Student: The target is the flagellar protein FlbD from the PVC group: MIKVTDLHGVEYSLNAEQIEKVEQNPDTQIMLLNGHRYYVRESIDDIMARVIQYRAACNAARFVSAVEEQKE

The starting antibody Fv, numbered sequentially along each chain, is: VH: EVQLVESGGGLVQPGGSLKLSCAASGFTFSPYHIHWVRQASGKGLEWVGRIKNKHNNYATAYAASMRGRLTISRDDSKNTAFLQMNSLKSDDTAMYYCVIRMHTTDIQWGQGTLVTVSS VL: DIVMTQSPLSLSVTPGEPASISCRSSQSLDLNDHYSALEWYLQKPGQSPQPLIYLASYLASGVPDRFSGSGSGTDFTLKIIRVEAEDAGTYYCMQSKDDVYTFGQGTRLEIK

The two are predicted to dock like this:
Amino acid sequence: MIKVTDLHGVEYSLNAEQIEKVEQNPDTQIMLLNGHRYYVRESIDDIMARVIQYRAACNAARFVSAVEEQKE
Amino acid sequence: EVQLVESGGGLVQPGGSLKLSCAASGFTFSPYHIHWVRQASGKGLEWVGRIKNKHNNYATAYAASMRGRLTISRDDSKNTAFLQMNSLKSDDTAMYYCVIRMHTTDIQWGQGTLVTVSS
Amino acid sequence: DIVMTQSPLSLSVTPGEPASISCRSSQSLDLNDHYSALEWYLQKPGQSPQPLIYLASYLASGVPDRFSGSGSGTDFTLKIIRVEAEDAGTYYCMQSKDDVYTFGQGTRLEIK
């Protein structure tokens, strides 16, 4: 999940795993795999950074769990 | 102040050609797509076509009724868009507007330039 | 191509009375569960069209709150609670899906 801000300044979360495309045209539009489209105030670069941070956090959690399981 | 000023309209004979211009001032228009909309006297609004920005490879689209007779182009260094019209017919007589969507909730219209196609 | 159909094409309203204009599209204009790519414009004689409503229901800046928009899918409505003399003109709905614009035929609003 990543936080985004709608056109009225209200924050909400989107499932980063479901993002198909992000365009800036000229407002940033996020298209989900189900075809729904959302306009957000964040730039395309901000959205990309948040997706990267989300995936990095997910991968770090799996790595820590795998290391702990090997300890005996 | 944000302004869009169309020019290049006038009287032309059927079968003739005209090139319209849309000059933007008060902002840099290069990030935006440029639309053309026309309106015949006493009639409704009709979308003619648009050209996307450089990031979208200047992709064009045209109304089906106009396809093959129009070319939309732009020169971002001059903040200007163009509408080349060929093989003009009397039913192309209209006021031609350029239109820029600056945000989802902010659209700018020019004042229009009149094209009259008459013998 | 998406076809936009307005009704009525002409309306004559006494000042202070409500007005309602319908717009129908040949395809769904929904972007998500919350808003649609549908706009409303007012064109007064000799003027460029001016925006009234964005995304089916978002009031444009400077527009009085006696105007409201509603609808989803293929059916949309513009309402004026109490019509004033300055509201006279021609109203257009427009779809803006996929960076292509299509207008309804227009509805002329006259004040009695």

Tutor: Every structure and binding outcome here comes from computation, not measurement.

Student: Does the variant with arginine in place of VH His103 show enhanced predicted affinity over the starting design?

Tutor: Yes, enhanced, so it becomes the parent sequence. In CDR-H3, histidine's hydrogen bond to the target's Asp27 becomes a salt bridge. Arginine's dependable positive charge probably suits that acidic loop residue better.

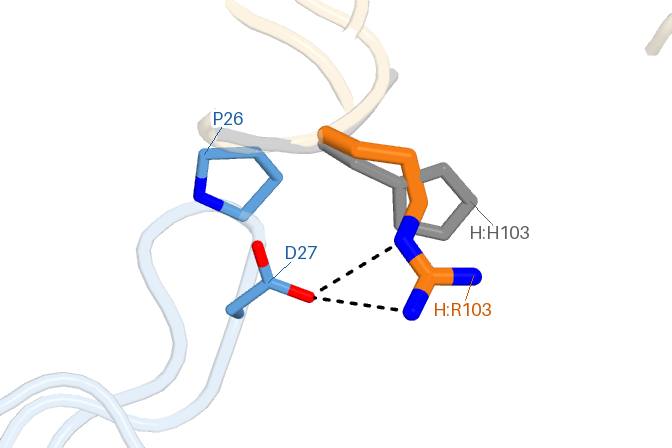
VH His103 (gray) to arginine (orange), with target Pro26 and Asp27 (blue). These views use one predicted model apiece and draw its polar contacts as dashes; only those that persist from model to model count as bonds in the text.

Student: Is predicted binding enhanced by phenylalanine in place of VH His33?

Tutor: No, diminished. This CDR-H1 histidine hydrogen-bonds to the target's Asn25, whereas phenylalanine can only lean against it. In this setting, that seems a poor trade.

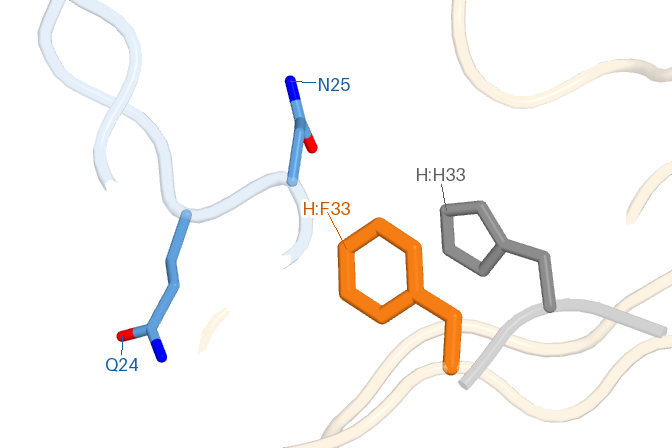
VH His33 to phenylalanine, with target Gln24 and Asn25.

Student: With serine in place of VH Thr104, aspartate in place of VL Asn32 and phenylalanine in place of VL Tyr58, does the modelled antibody hold on more tightly?

Tutor: Seemingly not; its grip loosens greatly. Serine keeps the hydrogen bonds to the target's Asp27 but, lacking threonine's methyl, leaves target Leu7 and Tyr39. In CDR-L1, VL residues 31, 32 and 35 lose their hydrogen bonds to the target's strand backbone at Arg37 and Tyr39. Either loss could matter.

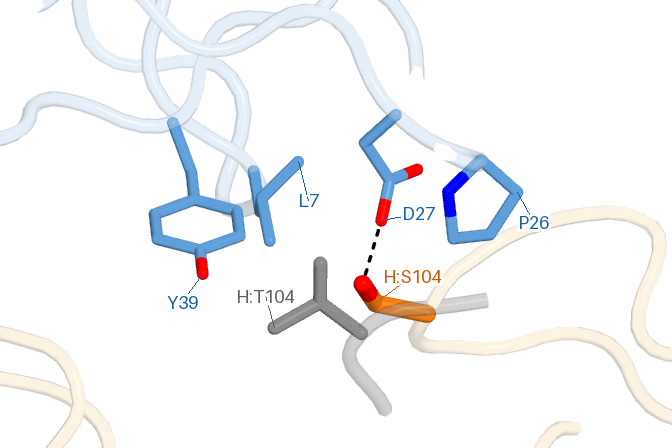
VH Thr104 to serine, with target Leu7, Pro26, Asp27 and Tyr39.

Student: Is it likely harmful to put valine in place of VH Arg101, phenylalanine in place of VH Thr104, leucine in place of VL Tyr35 and serine in place of VL Asp99?

Tutor: Yes, the prediction is very harmful. Leucine loses tyrosine's hydrogen bond to the target's Tyr39 backbone. Phenylalanine gives up target Leu7 and a hydrogen bond to Asp27, though it reaches Pro26. Valine and serine preserve their contacts, so the other two mutations are likelier causes.

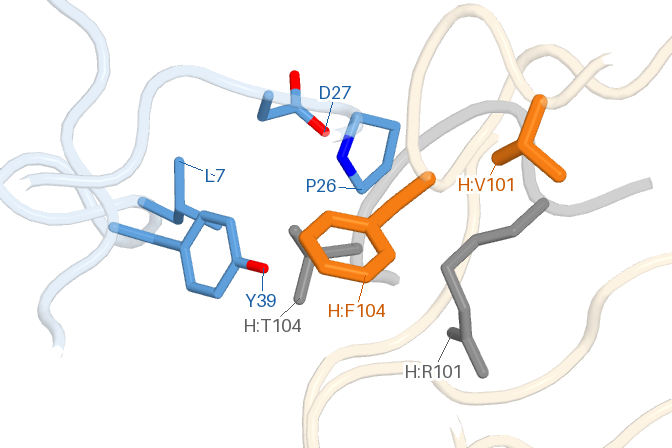
VH Thr104 to phenylalanine and VH Arg101 to valine, with target Leu7, Pro26, Asp27 and Tyr39.

Student: Are phenylalanine in place of VH His33, glutamate in place of VH Met102, serine in place of VH Thr105 and phenylalanine in place of VL Tyr58 tolerated together?

Tutor: No, predicted affinity is lost. VH Phe33 spreads across target Gln24, Asn25 and Pro26, but neither it nor VL Asp99 hydrogen-bonds to Asn25, which may explain the drop. VH Thr104 also slips off target Tyr39.

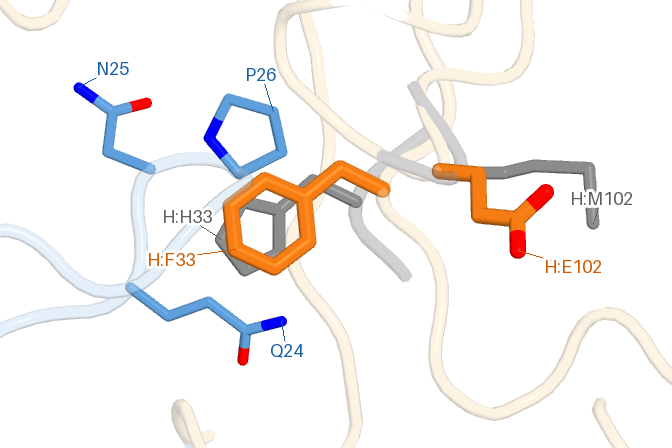
VH His33 to phenylalanine and VH Met102 to glutamate, with the old binder laid onto the new pose near target Gln24, Asn25 and Pro26.

Student: Is predicted affinity enhanced with phenylalanine in place of VH Arg101, leucine in place of VH Arg103, serine in place of VL Asn32 and leucine in place of VL Tyr54?

Tutor: No, greatly diminished, and no reliable binding arrangement emerges. Leucine cannot form a salt bridge with the target's Asp27, and serine may be too short to reach the target's Arg37 backbone, but both explanations are inferences.

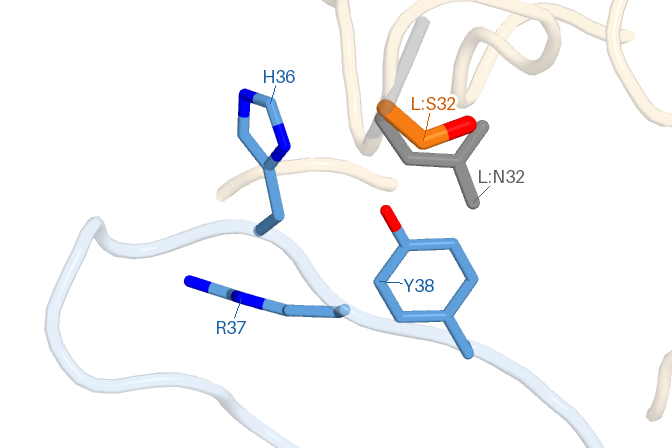
VL Asn32 to serine, laid onto the earlier pose beside target His36, Arg37 and Tyr38.

Student: Is predicted binding enhanced by phenylalanine in place of VH Tyr32, proline in place of VH Arg103 and serine in place of VL Tyr54?

Tutor: No, sharply diminished. Proline only grazes the target's Asp27, so the salt bridge disappears. The antibody shifts, and VH Thr104 leaves target Leu7 and Tyr39. Proline's rigid backbone may distort CDR-H3.

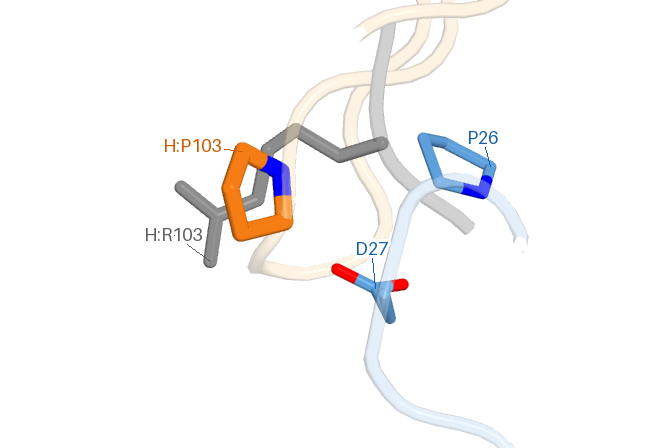
VH Arg103 to proline, with target Pro26 and Asp27.

Student: Does the modelled antibody hold tighter with glutamine in place of VH Met102, valine in place of VH Thr104, glutamate in place of VL Asp33 and phenylalanine in place of VL Lys97?

Tutor: Seemingly yes, and this becomes the parent sequence. Valine, shaped like threonine, retains target Leu7, Tyr39 and the backbone hydrogen bond to Asp27, so the hydroxyl looks dispensable. The longer glutamate hydrogen-bonds to target Tyr38. Phenylalanine removes a positive charge near target Arg37, rests against that residue and bonds to it through the backbone. Glutamine makes little contact. No single mutation can take the credit.

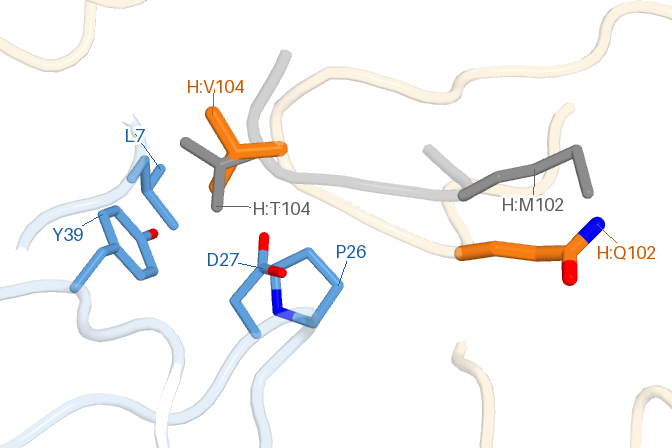
VH Thr104 to valine and VH Met102 to glutamine, with target Leu7, Pro26, Asp27 and Tyr39.

Student: Is harm likely, all in VL, from tryptophan in place of Leu31, methionine in place of Leu55, leucine in place of Tyr58 and tryptophan in place of Phe97?

Tutor: Yes, severe harm is predicted. Both tryptophans still engage the target's Arg37, but VL Met55 loses target Tyr39, and VL Tyr35 abandons the Tyr39 backbone for target Asp6. The added bulk may displace CDR-L1.

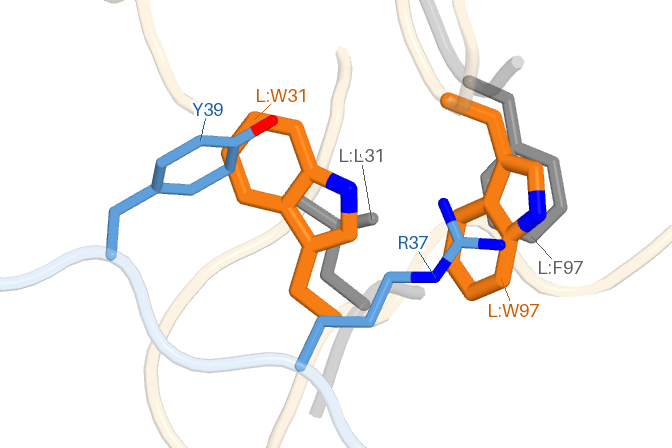
VL Leu31 and VL Phe97 to tryptophan, with target Arg37 and Tyr39.

Student: Is lysine in place of VL Leu31 tolerated?

Tutor: No, predicted affinity falls steeply, and the model finds no convincing complex. Leucine lies against the target's Arg37 while their backbones pair. Lysine would put like charges together, plausibly breaking that pairing.

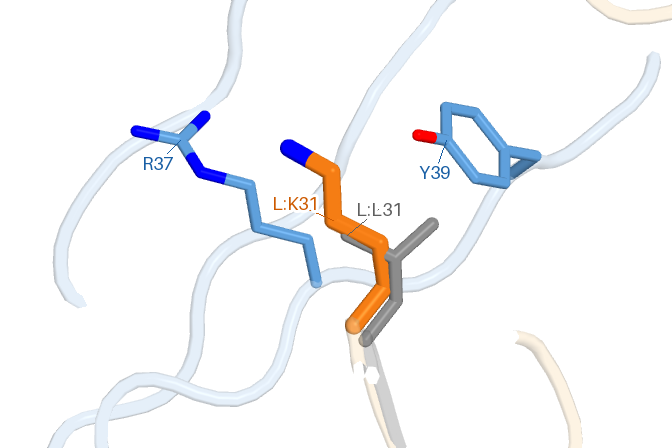
VL Leu31 to lysine, with target Arg37 and Tyr39.

Student: Does the variant with tyrosine in place of VL Leu55 show enhanced predicted affinity?

Tutor: No, much diminished, with no trustworthy placement on the target. This CDR-L2 leucine nestles against the target's Tyr39. Since methionine also lost that contact, the spot may need leucine's compact, branched shape.

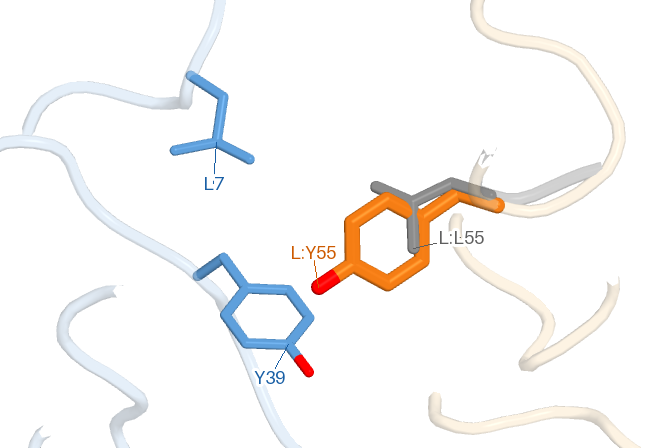
VL Leu55 to tyrosine, laid onto the earlier pose beside target Leu7 and Tyr39.

Student: Is predicted binding enhanced by lysine in place of VL Tyr35?

Tutor: No, diminished. Lysine gains a salt bridge to the target's Asp6 but surrenders both ring contact and the hydrogen bond to the Tyr39 backbone. An exposed ion pair apparently cannot compensate.

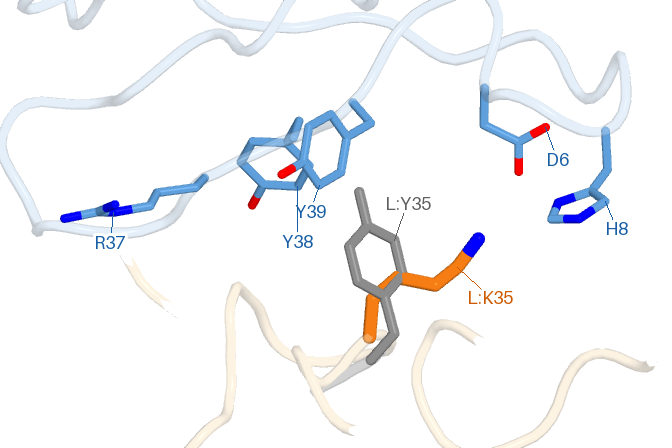
VL Tyr35 to lysine, with target Asp6, His8, Arg37, Tyr38 and Tyr39.

Student: Does the modelled grip tighten with alanine in place of VH Tyr32, phenylalanine in place of VH His33 and glutamine in place of VH Arg101?

Tutor: Seemingly yes, making this the parent sequence. Phenylalanine covers the target's Asn25 and Pro26, glutamine stays against Pro26, and alanine, like the tyrosine it replaces, makes no lasting contact. CDR-H2 now engages target Gln24: VH Asn53 and Asn56 hydrogen-bond to it, and VH His55 rests against it. Phenylalanine was unfavorable alone, so context seems to matter; perhaps its smaller neighbors let CDR-H2 approach.

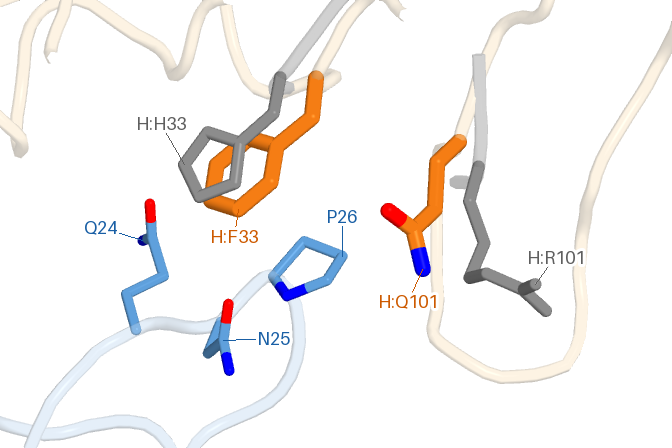
VH His33 to phenylalanine and VH Arg101 to glutamine, with the old binder laid onto the new pose near target Gln24, Asn25 and Pro26.

Student: Is harm likely, all in VH, from histidine in place of Asn53, lysine in place of Asn56 and isoleucine in place of Val104?

Tutor: Yes, harm is predicted. The hydrogen bonds to the target's Gln24 vanish, although lysine finds a salt bridge with target Glu23. Isoleucine loses target Leu7, as serine and phenylalanine did.

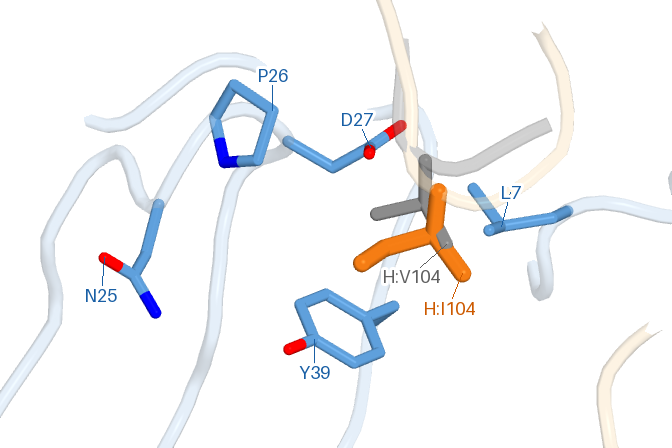
VH Val104 to isoleucine, with target Leu7, Asn25, Pro26, Asp27 and Tyr39.

Student: Does VL tolerate tyrosine in place of Leu31, leucine in place of Asn32 and histidine in place of Tyr58?

Tutor: No, much predicted affinity is lost. Histidine gains a hydrogen bond to the target's His8, but VL residues 31, 32 and 35 all lose theirs to the target's backbone, and VL Glu33 loses its bond to target Tyr38. CDR-L1 appears to fall out of alignment with the strand.

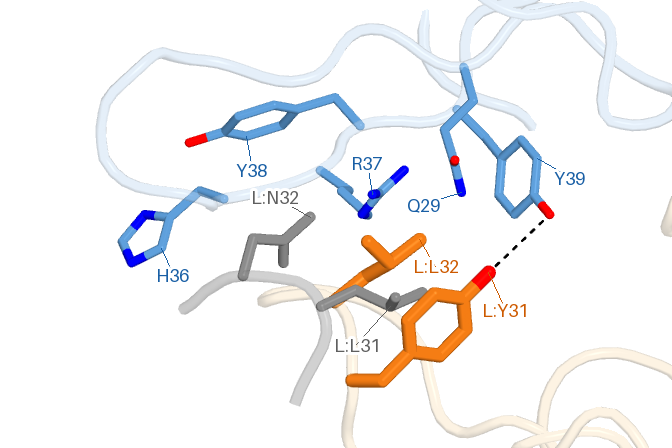
VL Asn32 to leucine and VL Leu31 to tyrosine, with target Gln29, His36, Arg37, Tyr38 and Tyr39.

Student: Which design comes out best?

Tutor: The one carrying VH Ala32, Phe33, Gln101, Gln102, Arg103 and Val104 with VL Glu33 and Phe97. It is predicted to bind far better than the starting design: VH: EVQLVESGGGLVQPGGSLKLSCAASGFTFSPAFIHWVRQASGKGLEWVGRIKNKHNNYATAYAASMRGRLTISRDDSKNTAFLQMNSLKSDDTAMYYCVIQQRVTDIQWGQGTLVTVSS VL: DIVMTQSPLSLSVTPGEPASISCRSSQSLDLNEHYSALEWYLQKPGQSPQPLIYLASYLASGVPDRFSGSGSGTDFTLKIIRVEAEDAGTYYCMQSFDDVYTFGQGTRLEIK

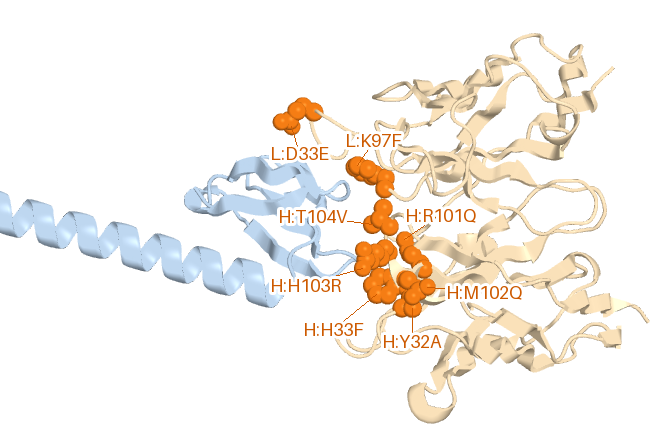
The final complex, with the target pale blue, the binder pale orange and side chains that differ from the start as orange spheres.

Student: What does this target want from a binder?

Tutor: Along the target's strand from His36 to Tyr39, the predictions favor hydrogen bonds to the backbone from VL Leu31, Asn32 and Tyr35, with VL Glu33 bonding to target His36 and Tyr38, and uncharged VL Phe97 against target Arg37.

At the target's Asp27 loop, they favor arginine at VH 103, though the final model shows close contact there rather than a salt bridge. VH 104 suits a small branched side chain reaching target Leu7 and Tyr39. Target Gln24 suits the amides of VH Asn53 and Asn56, while VH Phe33 is favored only alongside other mutations.

They disfavor positive charge at VL 31, a bulky ring at VL 55, and trading hydrogen bonds to the target's backbone for peripheral salt bridges.